# Designing a minibinder for a bacterial rhodanese domain

The target is a bacterial rhodanese domain-containing protein, and the sequence used here may be just one domain of it.

Target sequence: MNRSYKGDVTPAECWSALDSDEPAFLVDVRTTAEWNFVGFPLTPAGRAQPLFAEWQTYPSMSVDGSFAARVAEAITAAGGSPASPVYFLCRSGARSMSSAAALTDLGFENCFNILDGFEGPPDEEGHRGQIAGWKATGLPWRQK

The starting design is a helical minibinder of 74 residues: NLEEDRKAFFLAAAKIGFKEDYFKGDPKDDEKVRAKAQELIDKAKKILRENGINYEPSDETKELFFNALKVLLQ

Here is the predicted structure of the unmutated complex.
């Protein structure tokens, strides 16, 4: 099966790429409610700020037809290009695969899905953020 | 107005769902997802009542929320 985006990375691999001299971009494609009520990732000090763009809009969960164009415009405004590495983050990996594919279809060459997303799967007690993902990896994030 | 109340309902349900870890479990288990959806609906209605808003979601709104919950479980 053809991969419709460049590849999958772990949160740690994403962090290393963001914390390099070559500009790279983190795009959080979760809903606004998730940003407000779960929390949001931070990027390394002195690097590009995270970009926030909903792939699906709550409560309809409709896919945003303008998603790829808006993200591409935001990356370009921030000094990026179609060659820039772009890392997509969602809750647990599904929306970010679709998002990476959408930007790839628009001509971006280095779109990556971040495995396990921000929160990953729930643990035995039903809590996310403990087993896998951005939070479980210990990467910086904030809660409102 | 009814549209503002509906938006407040969805926001309350999302807030409770995320803060109390409701968005877990098998999205294909329709009976459990519907029970979870109903519990969140009841809690959201209670929050609205405590803020002076008596809102009763329509069957259509409840079904929309049920479908949203199935997506949020993934």
């Amino acid at each position: 099966m053809n991969r419709s985006y460049k590849g999958d990375v772990t949160p740690a691999e994403c962090w290393s790429a963001l914390d390099s001299d070559e500009p790279a971009f983190l795009v959080d494609v979760r809903t606004t409610a998730e940003w407000n009520f779960v929390g949001f990732p931070l990027t390394p000090a002195g690097r590009a700020q995270p970009l926030f763009a909903e792939w699906q809009t709550y409560p309809s969960m409709s896919v945003d037809g303008s998603f790829a164009a808006r993200v591409a415009e935001a990356i370009t405004a921030a000094g990026g290009s179609p060659a820039s590495p772009v890392y997509f983050l969602c809750r647990s990996g599904a929306r970010s695969m679709s998002s990476a594919a959408a930007l790839t279809d628009l001509g971006f060459e280095n779109c990556f899905n971040i495995l396990d997303g921000f929160e990953g799967p729930p643990d035995e007690e039903g809590h996310r953020g403990q087993i896998a993902g951005w939070k479980a990896t210990g990467l910086p994030w904030r809660q409102k | 107005n009814l549209e503002e109340d509906r938006k407040a309902f969805f926001l309350a349900a999302a807030k409770i769902g995320f803060k109390e870890d409701y968005f877990k479990g098998d999205p294909k288990d329709d009976e459990k997802v519907r029970a979870k959806a109903q519990e969140l609906i009841d809690k959201a209605k209670k929050i609205l009542r405590e803020n002076g808003i008596n809102y009763e979601p329509s069957d259509e709104t409840k079904e929309l929320f049920f479908n949203a919950l199935k997506v949020l479980l993934q």

The site combines a target helix carrying Ala33, Glu34, Phe37 and Val38 with loops carrying Tyr58, Pro59, Met61, Arg91, Gly126 and Arg128. The binder meets it with its first and third helices and with loop residues. All structures and outcomes here come from computation, with nothing measured by experiment.

Each variant makes one or two substitutions in the template, meaning the best binder so far.

1. Does Phe18 to Trp make this a better binder? Prediction: no, a worse one. In the binder's first helix, Phe18 rests against target Ala33, Glu34 and Val38. With Trp, the binder cannot be placed reliably, which suggests that the double ring is too large for this spot.

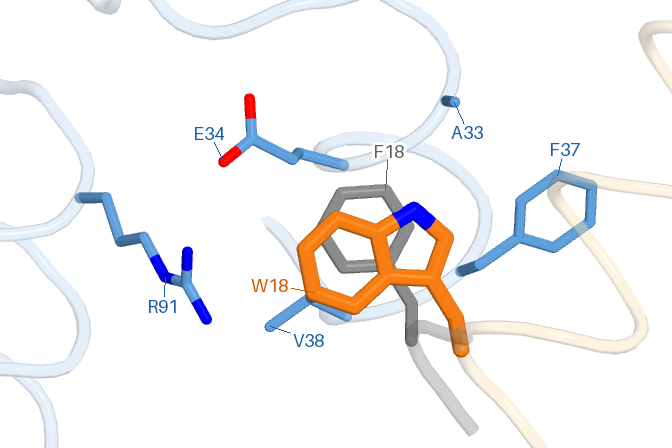
Binder Phe18 (gray) to Trp (orange), with target Ala33, Glu34, Phe37, Val38 and Arg91 in blue. Each close-up shows one of several predicted models, with close polar atoms joined by dashes; a bond that most other predictions lack is treated as absent in the text.

2. The Leu72 to Phe variant and the template bind about equally: true or false? Prediction: false; the variant binds better. Leu72, in the binder's third helix, touches target Tyr58 and Met61 and makes a backbone hydrogen bond to target Arg91. Phe keeps all this and reaches target Thr31, probably filling the space more completely. This variant becomes the template.

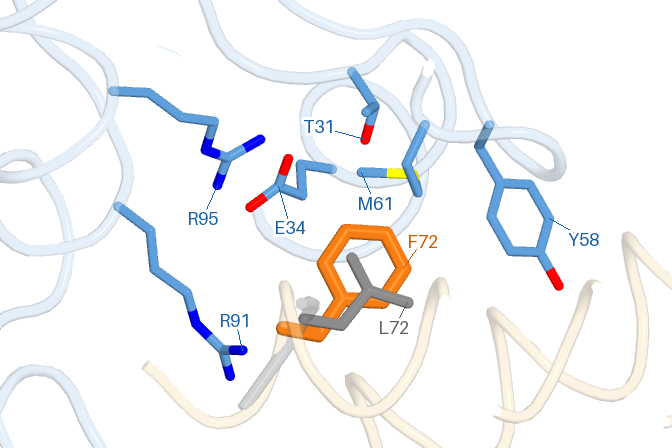
Leu72 to Phe, among target Thr31, Tyr58, Met61 and Arg91.

3. Tighter or looser binding after Phe23 to Trp? Prediction: looser. Either ring in this binder loop only grazes target Arg91 and Arg128. Binder Phe18 even gains contact with target Phe37, so the contacts leave the decline unexplained.

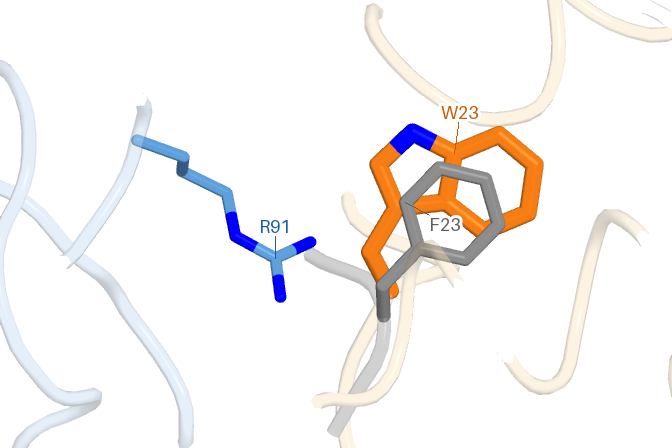
Phe23 to Trp, beside target Arg91.

4. Does Lys24 to Val improve the binder? Prediction: yes, greatly. In the binder's loop, Lys24 lies against target Gly126, while Val touches target Pro122 as well. A compact, nonpolar side chain may suit that surface better than a flexible, charged one. Elsewhere, binder Asp21 gains a hydrogen bond to target His127, and binder Phe18 and Phe65 meet target Phe37 and Tyr58, respectively. Val24 joins the template.

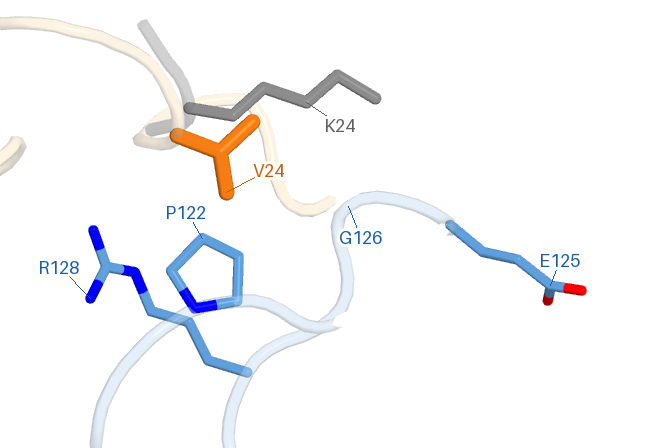
Lys24 to Val, with target Pro122, Glu125, Gly126 and Arg128.

5. Combining Phe10 to Leu with Phe23 to Asp leaves binding about the same: true or false? Prediction: false; the variant binds far worse. Template Phe10, in the first helix, sits against target Tyr58 and Pro59, and template Phe23 makes a backbone hydrogen bond to target Arg128. Without both rings, no dependable binding arrangement emerges, and neither substitution can be blamed alone.

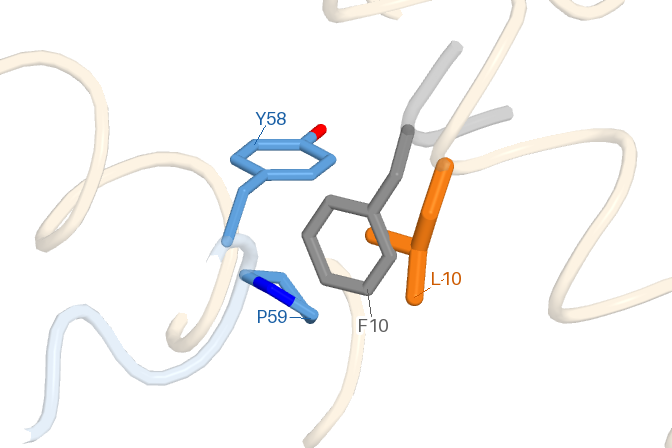
Phe10 to Leu, beside target Tyr58 and Pro59.

6. Tighter or looser after Lys15 to Phe? Prediction: looser. Both side chains reach from the first helix to target Phe37. Binder Lys19 adds a hydrogen bond to that residue's backbone, and binder Leu64 meets target Ser60. These gains do not account for the result.

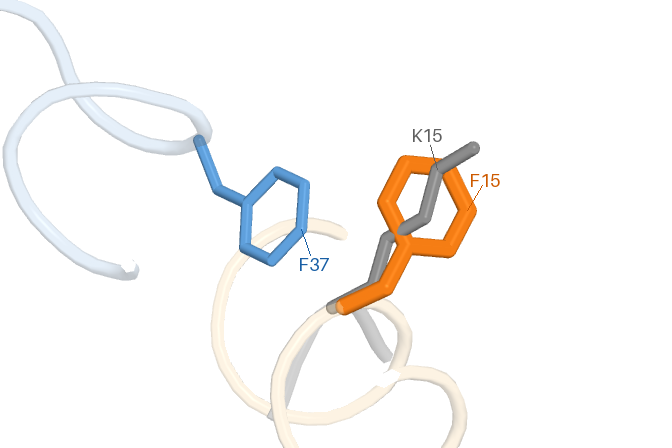
Lys15 to Phe, beside target Phe37.

7. Do Phe10 to Leu and Leu73 to Ala make a better binder? Prediction: no, a worse one. Binder position 10 still touches target Tyr58 and Pro59, and position 73 keeps its backbone hydrogen bond to target Arg128. Binder Gln74 gains a similar bond, but binder Asp21 loses target His127. The smaller side chains may pack less well, though their effects cannot be separated.

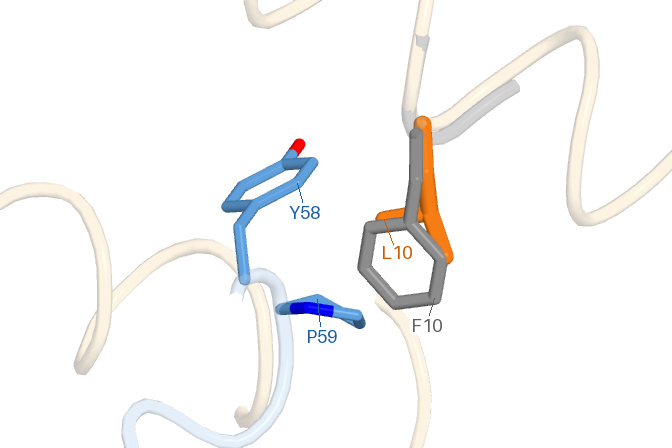
Phe10 to Leu, with target Tyr58 and Pro59.

8. The Leu73 to Arg variant binds about as well as the template: true or false? Prediction: false; it binds far worse. This third-helix position keeps its backbone bond to target Arg128, while binder Asp21 loses its bond to target His127. A new positive charge near target Arg91 and Arg128 plausibly brings repulsion.

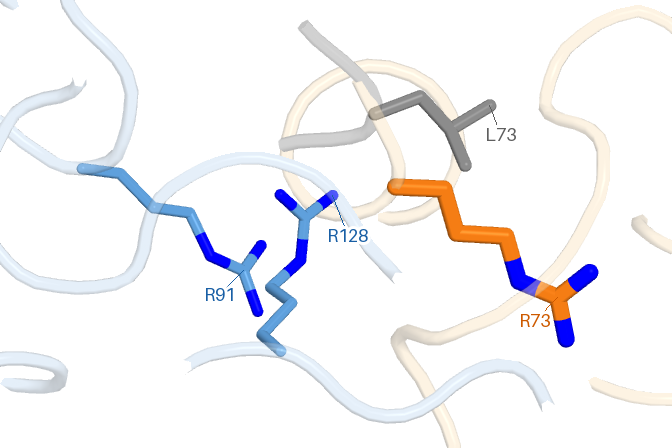
Leu73 to Arg, near target Arg91 and Arg128.

9. Tighter or looser after Val24 to Trp? Prediction: looser. Trp touches target Pro122 and Gly126 just as Val does. Its extra bulk finds no new partner and may be harder to fit against this target loop.

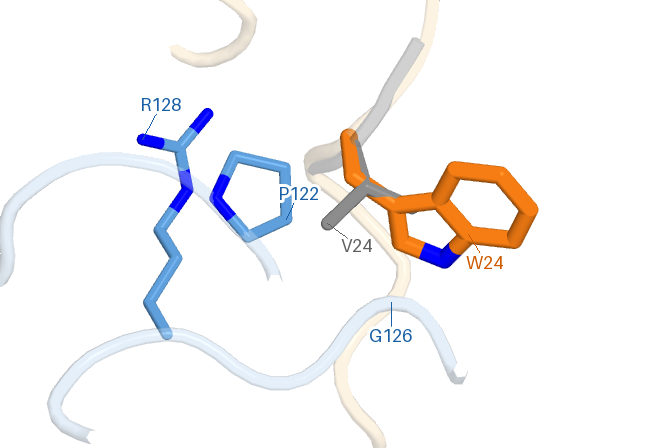
Val24 to Trp, with target Pro122, Gly126 and Arg128.

10. Does Phe23 to Tyr improve the binder? Prediction: no, it makes it worse. Tyr retains the backbone bond to target Arg128 and adds packing against target Arg91, but binder Asp21 lets go of target His127. Accommodating the hydroxyl may shift the binder's loop unfavorably.

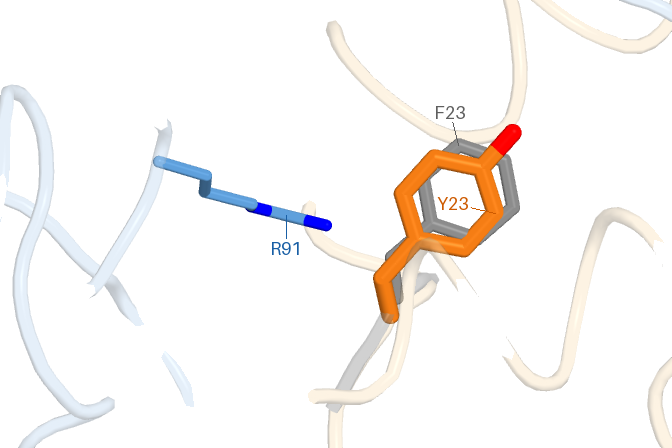
Phe23 to Tyr, beside target Arg91.

11. Asp21 to Thr plus Gln74 to Trp leaves binding about equal: true or false? Prediction: false; the variant binds far worse. In the template, loop residue Asp21 hydrogen-bonds to target His127, and the terminal Gln74 makes a backbone bond to target Ser92. The variant's placement is too uncertain to interpret. Losing the carboxylate, adding a bulky ring or both could be responsible.

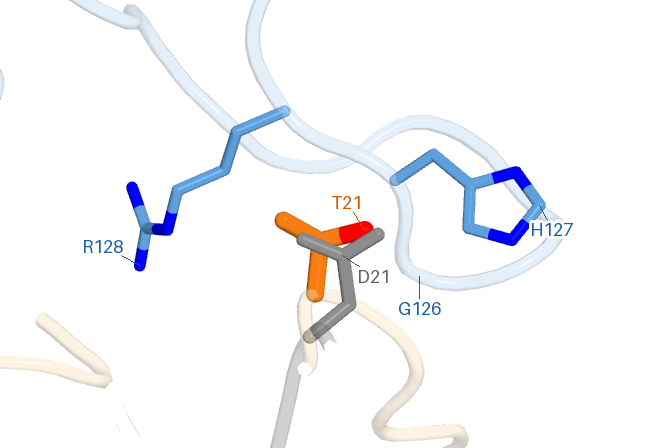
Asp21 to Thr, with target Gly126, His127 and Arg128.

12. Tighter or looser after Phe23 to Tyr together with Val71 to Ala? Prediction: much looser. Binder Tyr23 has no lasting target contact, while Ala71, like Val, touches target Met61. Binder Leu64 gains target Pro59, but binder Phe18, Asp21 and Phe65 lose target Phe37, His127 and Tyr58, respectively. Tyr23 alone costs less, so trimming Val71 probably adds to the damage.

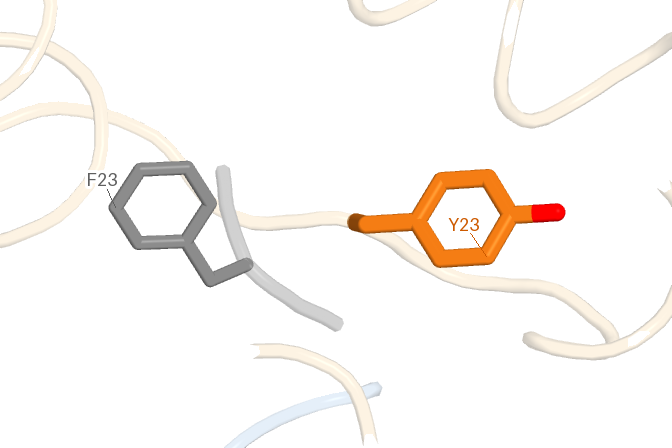
Phe23 to Tyr, with the old binder laid onto the new pose and no target residue close enough to draw.

13. Does Phe72 to Val make a better binder? Prediction: no, a far worse one. The template's ring nestles among target Thr31, Glu34, Tyr58 and Met61. With Val, no reliable complex is modelled. This short, branched side chain probably cannot span those residues, and it is also less suited to a helix.

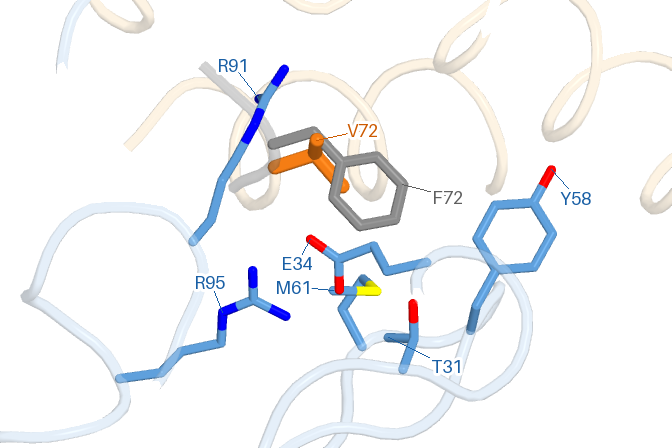
Phe72 to Val, among target Thr31, Glu34, Tyr58 and Met61.

14. A variant with Lys15 to Leu and Phe72 to Tyr roughly matches the template: true or false? Prediction: false; it binds far worse. Both positions keep their partners, and binder Tyr72 and Lys19 add hydrogen bonds to target Thr31 and the target Phe37 backbone, respectively. Binder Asp21 loses target His127. Burying a hydroxyl may cost more than its bond repays, but Leu15 could also be at fault.

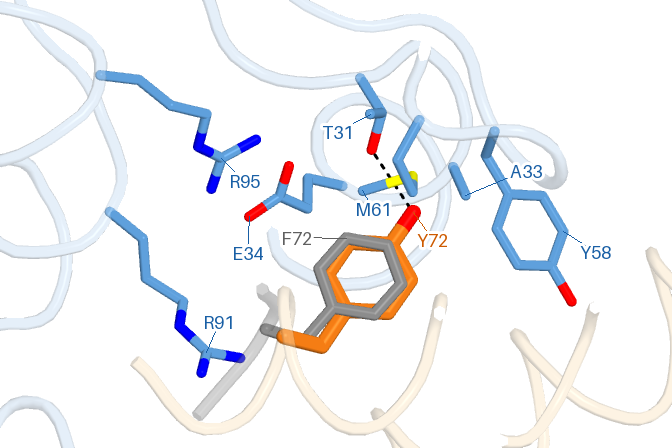
Phe72 to Tyr, among target Thr31, Glu34, Tyr58 and Met61.

15. Tighter or looser after Ala68 to Ile? Prediction: much looser. Ala68, in the binder's third helix, fits against target Tyr58 and Met61. Ile also reaches target Pro59, and binder Ala14 and Leu64 gain contacts. However, the binder's loop loses its hydrogen bonds to target His127 and Arg128 and its contact with target Pro122. The larger side chain may act as a wedge that tilts the binder.

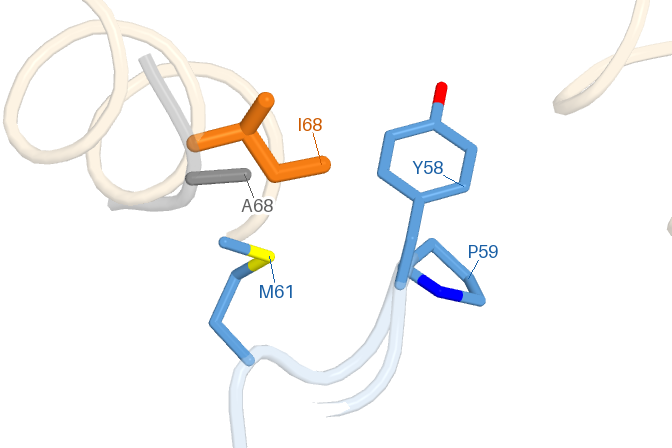
Ala68 to Ile, with target Tyr58, Pro59 and Met61.

16. Do Gly17 to Leu and Tyr22 to Ser improve the binder? Prediction: yes, they do. Neither original residue touches the target consistently, nor does Leu17, and Ser22 only brushes target Glu125 and Gly126. Binder Ala14 gains target Phe37, binder Val24 trades target Pro122 for Glu125, and the backbone bond from binder Phe23 to target Arg128 gives way to one from binder Gln74. The bond to target His127 disappears, so it is evidently dispensable. Leu may steady the first helix and Ser may reshape the loop, but neither is tested alone. Both are kept.

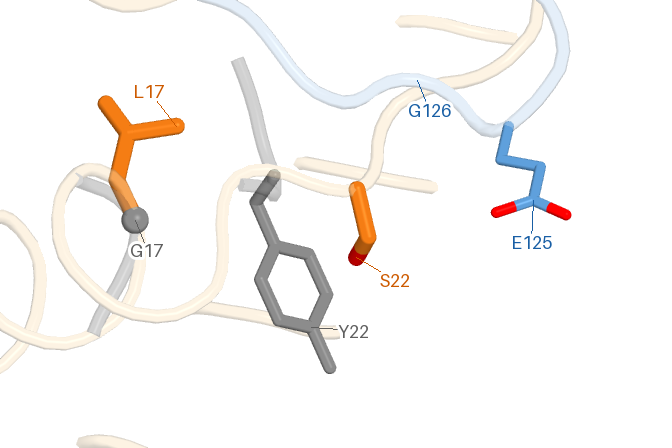
Tyr22 to Ser and Gly17 to Leu, with target Glu125 and Gly126 and the old binder laid onto the new pose.

The best design carries Gly17 to Leu, Tyr22 to Ser, Lys24 to Val and Leu72 to Phe. It has a confidently modelled interface and is predicted to bind far better than the starting design.

Final sequence: NLEEDRKAFFLAAAKILFKEDSFVGDPKDDEKVRAKAQELIDKAKKILRENGINYEPSDETKELFFNALKVFLQ

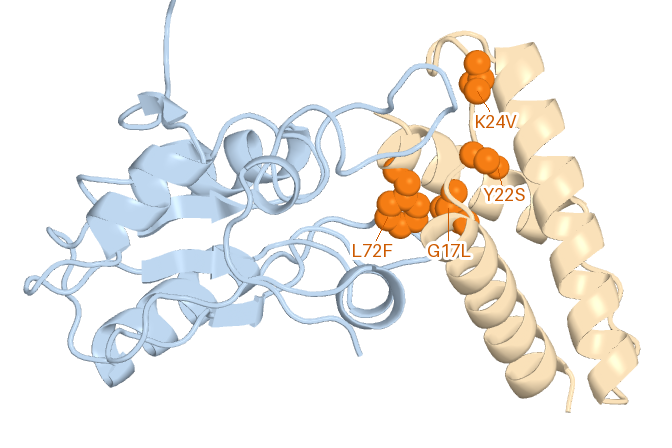
The final complex, with the target pale blue, the binder pale orange and side chains that differ from the start as orange spheres.

What does this target want? The predictions favor Phe at binder position 72, among target Thr31, Glu34, Tyr58 and Met61, and Phe at position 18, against the target helix. Binder Phe10, Phe65, a small Ala68 and Val71 cover the target loop from Tyr58 to Met61, while the binder's last three residues make backbone hydrogen bonds to target Arg91, Ser92 and Arg128. In and near the binder's loop, the predictions favor a compact Val24, Phe23, and Leu17 paired with Ser22.

They argue against extra bulk at binder positions 18, 23, 24 and 68, a smaller aliphatic residue at 72, Phe at 15, and Arg at 73 near the target's arginines. Several variants gain contacts yet are predicted to bind worse, so judge each substitution by the fit of the whole interface.